# Exploring a minibinder's interface with a DUF2969 protein

The surface covered by this binder had two parts: the exposed edge of a β-strand near the target's N-terminus, and a neighbouring helix carrying both hydrophobic and charged side chains. The target was a DUF2969 domain-containing protein from Vagococcus.

Its sequence was: MKKNKSVEVELNEVTVQRNGEMVTIYQLTSGKTVIGEITELSENKFQVSSGTSFNLFTKSIDSGCEELLRYWNLTN

The starting minibinder, 69 residues long, was: NPEEKEAEVEIDAESEEEILSKIKGADFVRVKIKDSSESIRKVKRLLKGFNLFFVRSEDSFWVIAERIN

Predicted complex (target, then binder):
């Protein structure tokens, strides 16, 4: 029987200034490790990134978390 | 992955029969859950076939579950 894993992660909201605009970013972390970020571009458009090689768009924060966790689980 | 099947369950509001039926064919499950020891134990018991990611934000707590292949 394969053993499942149980991981606690935190999603922290940070507002930063980019190109003169205030931008909301959600950072997904496990302990001190940053899994990735979700940047709010508009109400239904979020840019999801991890490092330089993983980047896509989703329509919600929840979907962004799923994509980051899917990516992270495949590479760890 | 457009071929992955997703489900959403409410651990503290739906019956165990409803939950098990909804996750039977799902590859990913979004779980609405109370932040309590009892509810956390329940999701671990019912979703034994899944990797569980307990997501916490300032105002929310939920679980993302990925089926173990």
């Amino acid at each position: 029987m394969k053993k499942n894993k149980s991981v606690e992660v935190e999603l922290n909201e940070v507002t930063v200034q980019r190109n003169g605009e205030m931008v909301t970013i959600y950072q997904l972390t496990s302990g001190k490790t940053v899994i990735g970020e979700i940047t709010e571009l508009s109400e239904n458009k979020f840019q999801v990134s991890s490092g330089t090689s993983f980047n896509l768009f989703t329509k919600s924060i929840d979907s962004g978390c799923e994509e980051l966790l899917r990516y992270w689980n495949l590479t760890n | 992955n457009p071929e992955e099947k997703e489900a959403e369950v409410e651990i503290d509001a739906e019956s165990e029969e409803e939950i098990l039926s909804k996750i039977k064919g799902a590859d990913f499950v979004r779980v609405k859950i109370k932040d309590s020891s009892e509810s956390i134990r329940k999701v671990k018991r019912l979703l034994k076939g899944f990797n569980l990611f307990f997501v916490r934000s300032e105002d929310s707590f939920w679980v993302i579950a990925e089926r173990i292949n």

Every structure and outcome here was predicted by computation, and none was measured in an assay.

At the start, binder strand 3 paired with the target's edge, L52, F54 and R56 making backbone hydrogen bonds to target K5, V7, V9 and L11. Binder F53 and I64 reached the helix, and binder R30 formed a salt bridge with target E66. Each mutant was made from the best design so far, which we call the parent, and all changes were in the binder.

## 1. E4L/L47A

Both residues sat in loops, E4 forming a salt bridge with target R70 and L47 grazing target N4. The mutant underperformed in silico and was dropped. L4 found no lasting partner, while A47 still grazed N4. Losing the charge pair may have outweighed the new salt bridges to target D62 and E8.

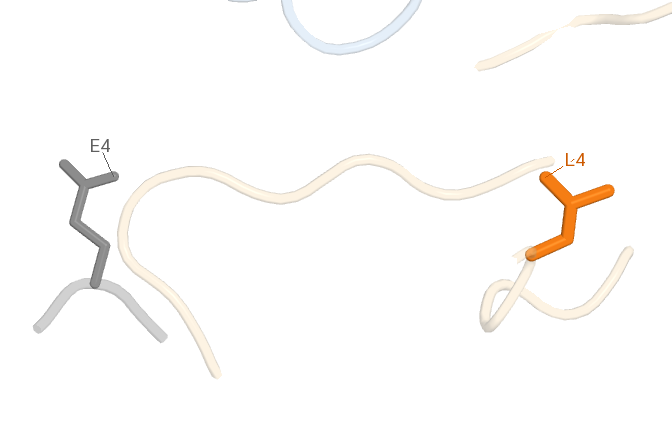
E4L, with the old binder laid onto the new pose, the old side chain gray and the new one orange; target residues, blue in other close-ups, were too distant to draw. These views use one predicted model apiece and draw its polar contacts as dashes; the description keeps to bonds found in a majority of the models.

## 2. F28L/K48P

F28, on strand 2, lay against target R70, and loop residue K48 only brushed target N4. The predicted effect was strongly positive, making this the new parent. L28 lightly touched target E66 and R70, and the backbone of P48 hydrogen-bonded to N4. Binder N51, V55 and E66 also gained contacts with the helix. A smaller side chain and a stiffer loop may have seated the sheet better, though neither change was tested alone.

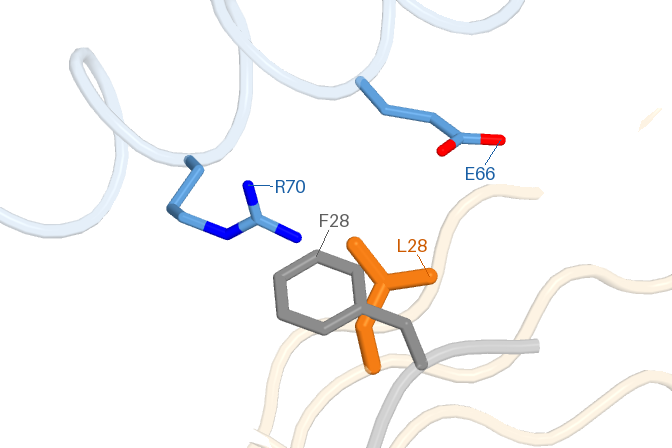
F28L beside target E66 and R70.

## 3. R30D/F54S

R30 had its salt bridge with target E66, while the F54 ring covered target S6 and E8. The pair was computed to be highly unfavorable, and the parent stayed. S54 kept the strand pairing but lost the packing on S6, and D30 put a negative charge near target D62 and E66. Repulsion from that acidic patch was a likely contributor.

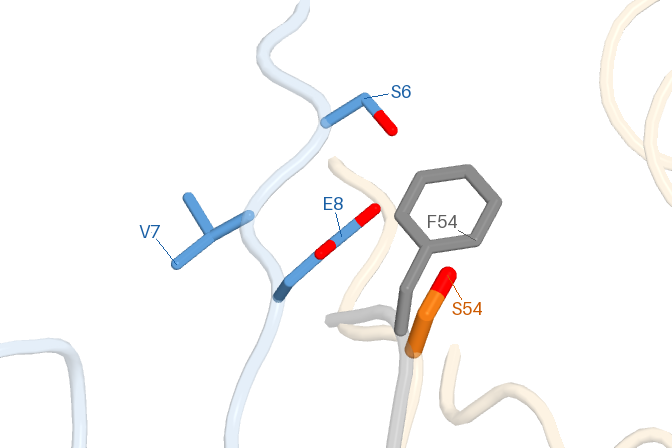
F54S with target S6, V7 and E8.

## 4. F50Y/V55G

On strand 3, the backbone of F50 hydrogen-bonded to target N4, and V55 nestled against target V9 and C65. These changes were predicted to destabilize the complex and were not kept. Y50 preserved the hydrogen bond, but G55 hardly reached V9. Glycine, lacking a side chain and poorly suited to strands, was the more plausible cause.

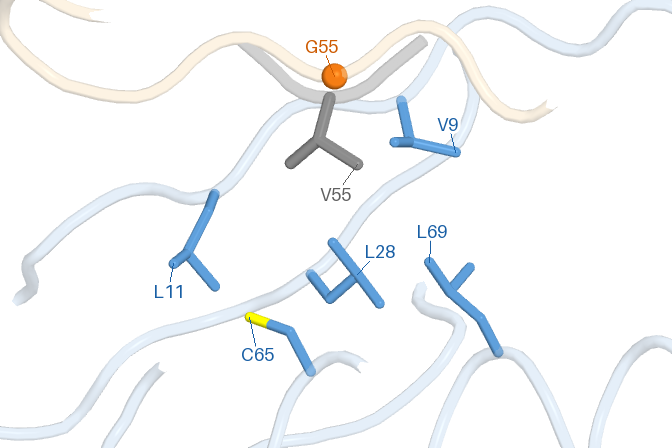
V55G facing target V9, L11, L28, C65 and L69.

## 5. L28D/L52E

L28 skimmed target E66 and R70, and L52 paired through its backbone with target K5 and V7. In silico, the mutant underperformed the parent, which remained. E52 held the pairing, but D28 had no stable contact, and binder R30 no longer rested on target E66. An extra carboxylate may have been unwelcome near that glutamate.

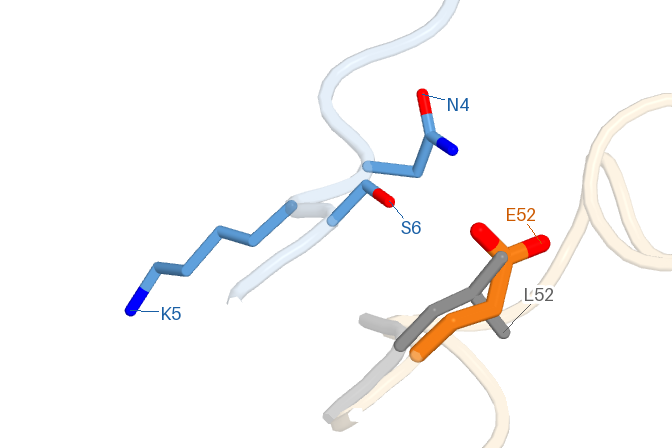
L52E alongside target N4, K5 and S6.

## 6. F50A/F53M

F50 made its backbone bond to target N4, while F53 sat among target V7, L69, W72 and N73. Here the predicted effect was strongly negative, and both changes were discarded. No reliable binding arrangement emerged, so there were no new contacts to read. Flexible methionine may have failed to replace the ring between strand and helix, though removing F50 could also have unsettled the binder.

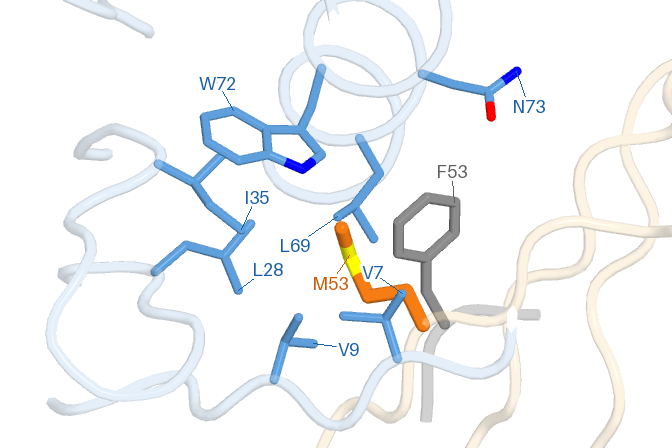
F53M laid onto the parent's pose, with target V7, V9, L28, I35, L69, W72 and N73.

## 7. E6D/R56F

E6, on strand 1, lay near the like charge of target E66 and formed a salt bridge with target R70. R56 paired with target V9 and L11. The mutant underperformed badly in silico and was set aside. D6 lost the bridge yet stayed near that glutamate. F56 kept the pairing and leaned on target E8, while binder V55 left target C65. Poorer charge matching was one possible explanation.

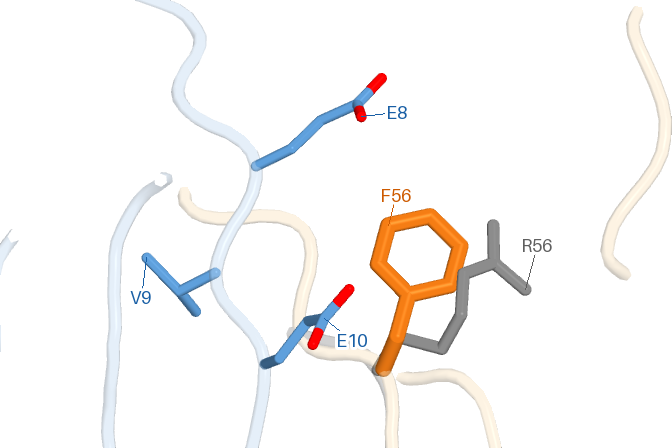
R56F next to target E8, V9 and E10.

## 8. F50Y/L52D

Both residues used their backbones, F50 bonding to target N4 and L52 to target K5 and V7. The predicted effect was about neutral, so the parent was retained. Y50 only brushed N4 and K5, D52 maintained the pairing, and binder K44 settled against target S6. Position 52 apparently mattered more for its backbone than for its side chain.

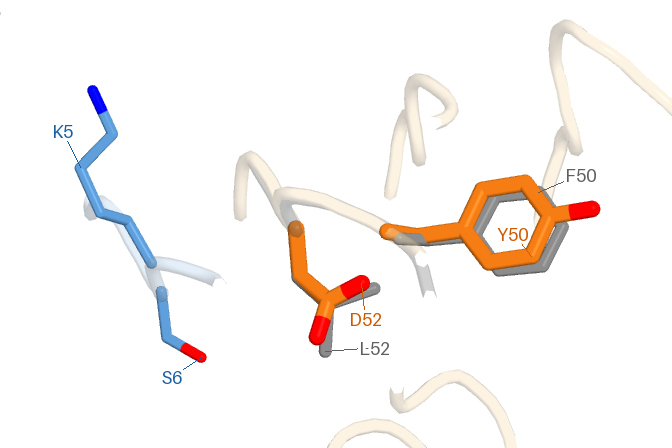
L52D and F50Y near target K5 and S6.

## 9. N51D/V55I

N51 lay against target K5 and hydrogen-bonded to its backbone and to target N73. V55 touched target V9 and C65. This mutant outperformed the parent in silico and replaced it. D51 kept the same contacts, while I55 now rested on target L69. Some contacts with target R70 and E8 disappeared. Isoleucine's longer reach, or a negative charge near the target's lysine-rich N-terminus, may have more than compensated.

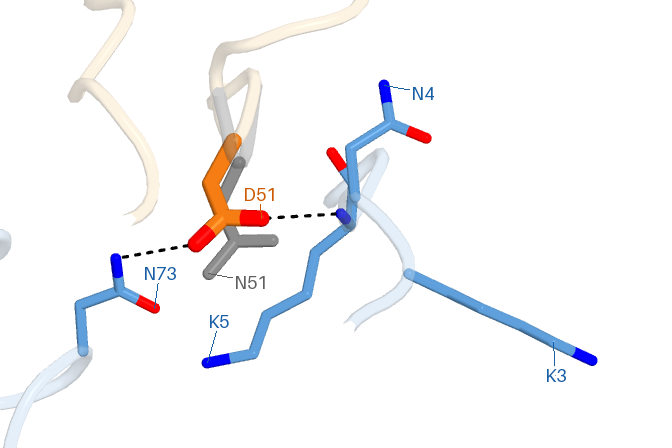
N51D among target K3, N4, K5 and N73.

## 10. E6D/D51G

E6 still sat near target E66, and D51 linked target K5 and N73. The combination was predicted to destabilize the complex greatly and went no further. G51 lost both hydrogen bonds, and binder I68 came off target N4, although D6 gained a salt bridge with target R70. Breaking the link between strand and helix probably hurt, but E6D had now appeared in two large losses.

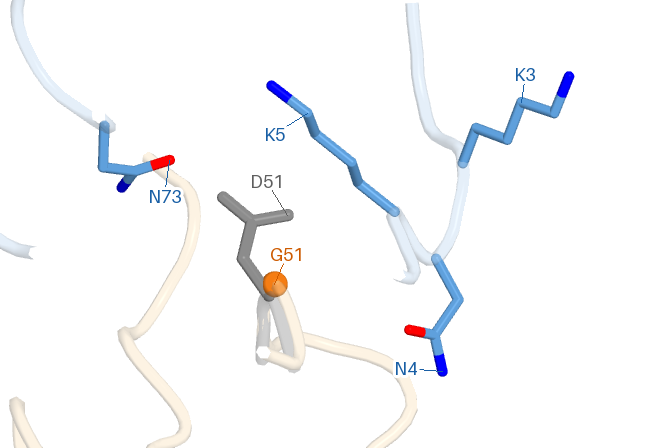
D51G with target K3, N4, K5 and N73.

## 11. P48V/L52P

In this parent, P48 only grazed target N4, while L52 paired with target K5 and V7. The changes were computed to be very unfavorable, and neither was kept. V48 skimmed target M1. P52 touched target S6 and held V7 but lost the bond to K5, and binder E66 lost its bond to target N73. Proline has no amide hydrogen to donate, so it likely frayed the pairing.

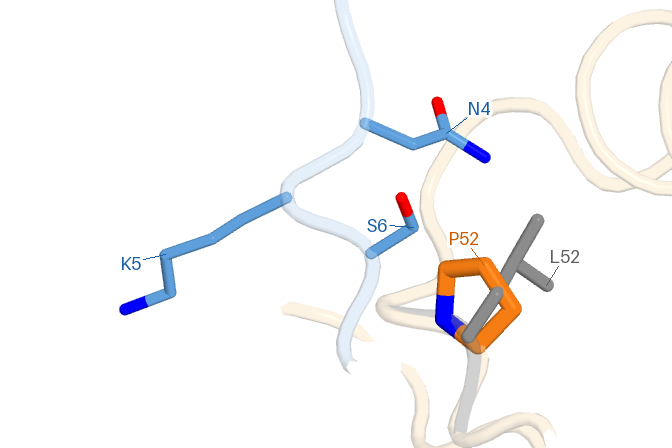
L52P beside target N4, K5 and S6.

## 12. F54M/S57V

F54 paired with target V7 and V9, and loop residue S57 just reached target L11. A large negative effect was predicted, leaving the parent in place. M54 kept the pairing and touched target E8, V57 rested on L11, and binder R56 gained a salt bridge, while binder L28 left target E66. These contacts did not explain so large a loss.

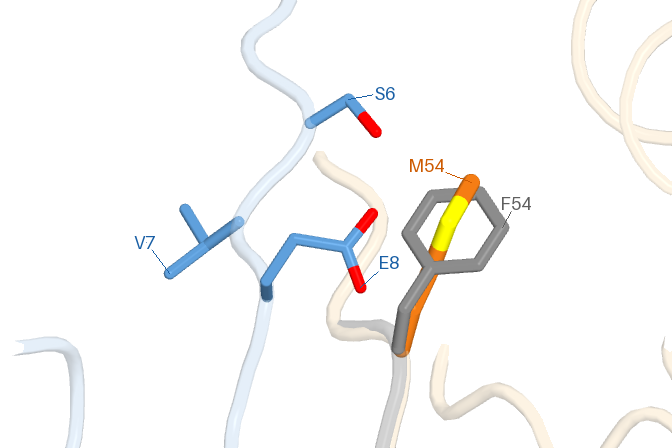
F54M alongside target S6, V7 and E8.

## 13. K44Q/F53M

K44, on helix 2, brushed target S6, and F53 was wedged against target V7, L69 and N73. The mutant underperformed by a wide margin in silico and was dropped. The binder was modelled at a different site, with Q44 hydrogen-bonding to target S53 and Y71, and M53 lying on target N55, L56 and F57. Both mutants carrying F53M had lost the original pose, suggesting that the ring anchored it.

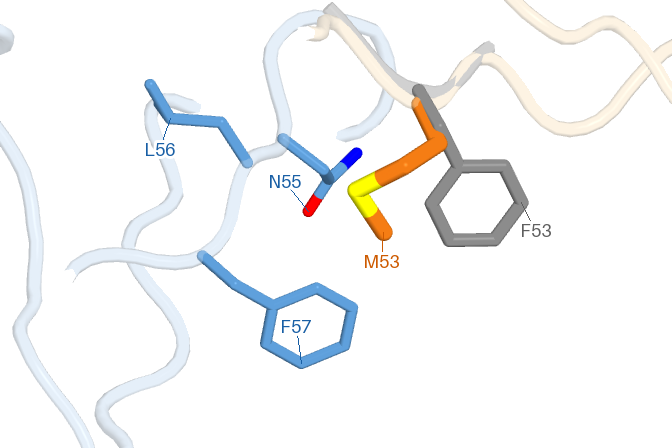
F53M, with the old binder laid onto the new pose, beside target N55, L56 and F57.

## 14. R56N/E66T

R56 paired with target V9 and L11. Binder E66, on strand 4, lay against target R70 and hydrogen-bonded to its backbone and to target N73. The pair was computed to be unfavorable, so the parent stood. N56 preserved the pairing, while T66 kept only the bond to N73. Threonine was probably too short to reach R70, a loss that new contacts elsewhere seemingly did not offset.

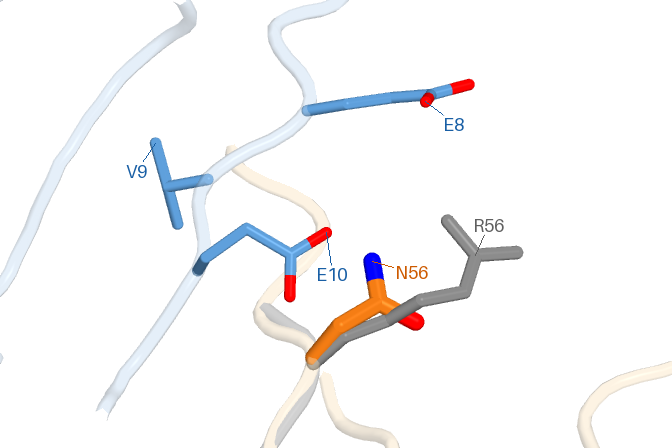
R56N near target E8, V9 and E10.

## 15. F54L/I68D

F54 made backbone bonds to target V7 and V9, and I68, in the terminal loop, rested on target K2 and N4. The changes were predicted to destabilize the complex severely and were discarded. The binder could not be placed with confidence. Aspartate may have spoiled the loop's packing, but every replacement of F54 had also come with a large loss, perhaps because its ring supported the pairing strand.

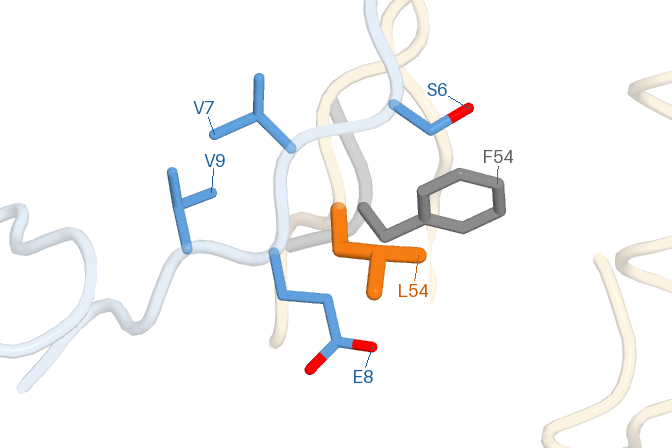
F54L laid onto the parent's pose, with target S6, V7, E8 and V9.

## 16. R30M/K44A

R30 lay along target E66 in a salt bridge, and K44 lightly touched target S6. The predicted effect was sharply negative, and the parent remained. M30 lay against target D62 and E66 without pairing charges, and A44 had no lasting contact. Together with mutant 3, this suggested that the acidic patch called for a positive charge as well as bulk.

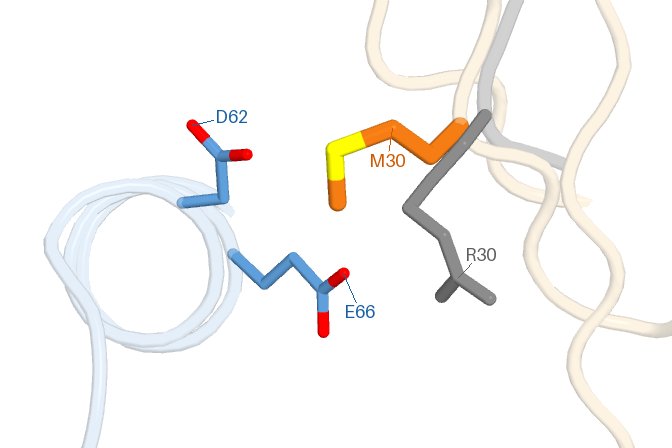
R30M facing target D62 and E66.

## 17. K44R/R56H

K44 grazed target S6, and R56 paired with target V9 and L11. In silico, the mutant roughly matched the parent, which was kept. R44 hydrogen-bonded to S6, and H56 added a bond to target E8 while preserving the pairing. Such polar bonds may have gained little over bonds to water.

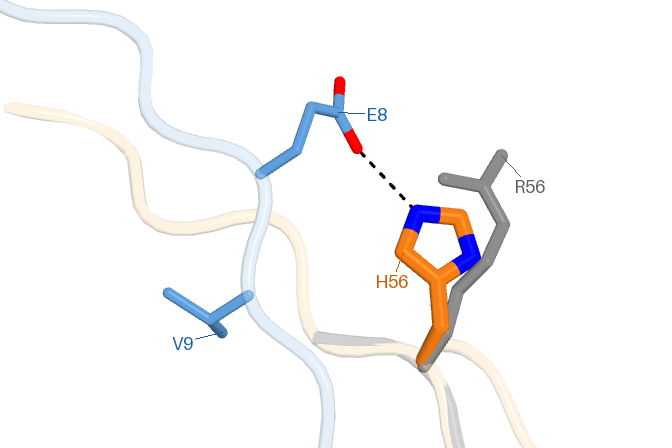
R56H next to target E8 and V9.

## What the target wanted from a binder

The best design overall was mutant 9, carrying F28L/K48P/N51D/V55I. It far outperformed the starting design in silico, and its interface was predicted with confidence.

Its sequence was: NPEEKEAEVEIDAESEEEILSKIKGADLVRVKIKDSSESIRKVKRLLPGFDLFFIRSEDSFWVIAERIN

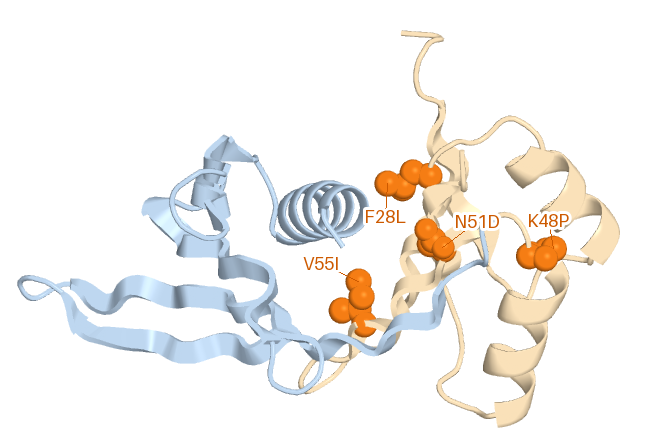
The final complex, with the target pale blue, the binder pale orange and the side chains that differed from the start as orange spheres.

Because changes always came in pairs, the lessons for single positions remained inferences. The predictions favored unbroken backbone pairing from binder positions 52, 54 and 56 to the target's edge strand. Aspartate at 52 and histidine at 56 appeared tolerated, whereas phenylalanine was preferred at 54.

Toward the helix, they favored hydrophobic bulk, with an aromatic F53 and a branched I55 joining I64 around target L69. Around that core, they favored a positive residue at 30 facing target E66, a hydrogen-bonding side chain at 51 linking target K5 and N73, and one at 66 long enough to reach target R70. Leucine at 28 and proline at 48 together brought the largest predicted gain.

The predictions argued against proline or glycine in the pairing strand, removal of the rings at 53 and 54, and acidic side chains at 28 or 30, near the target's acidic patch.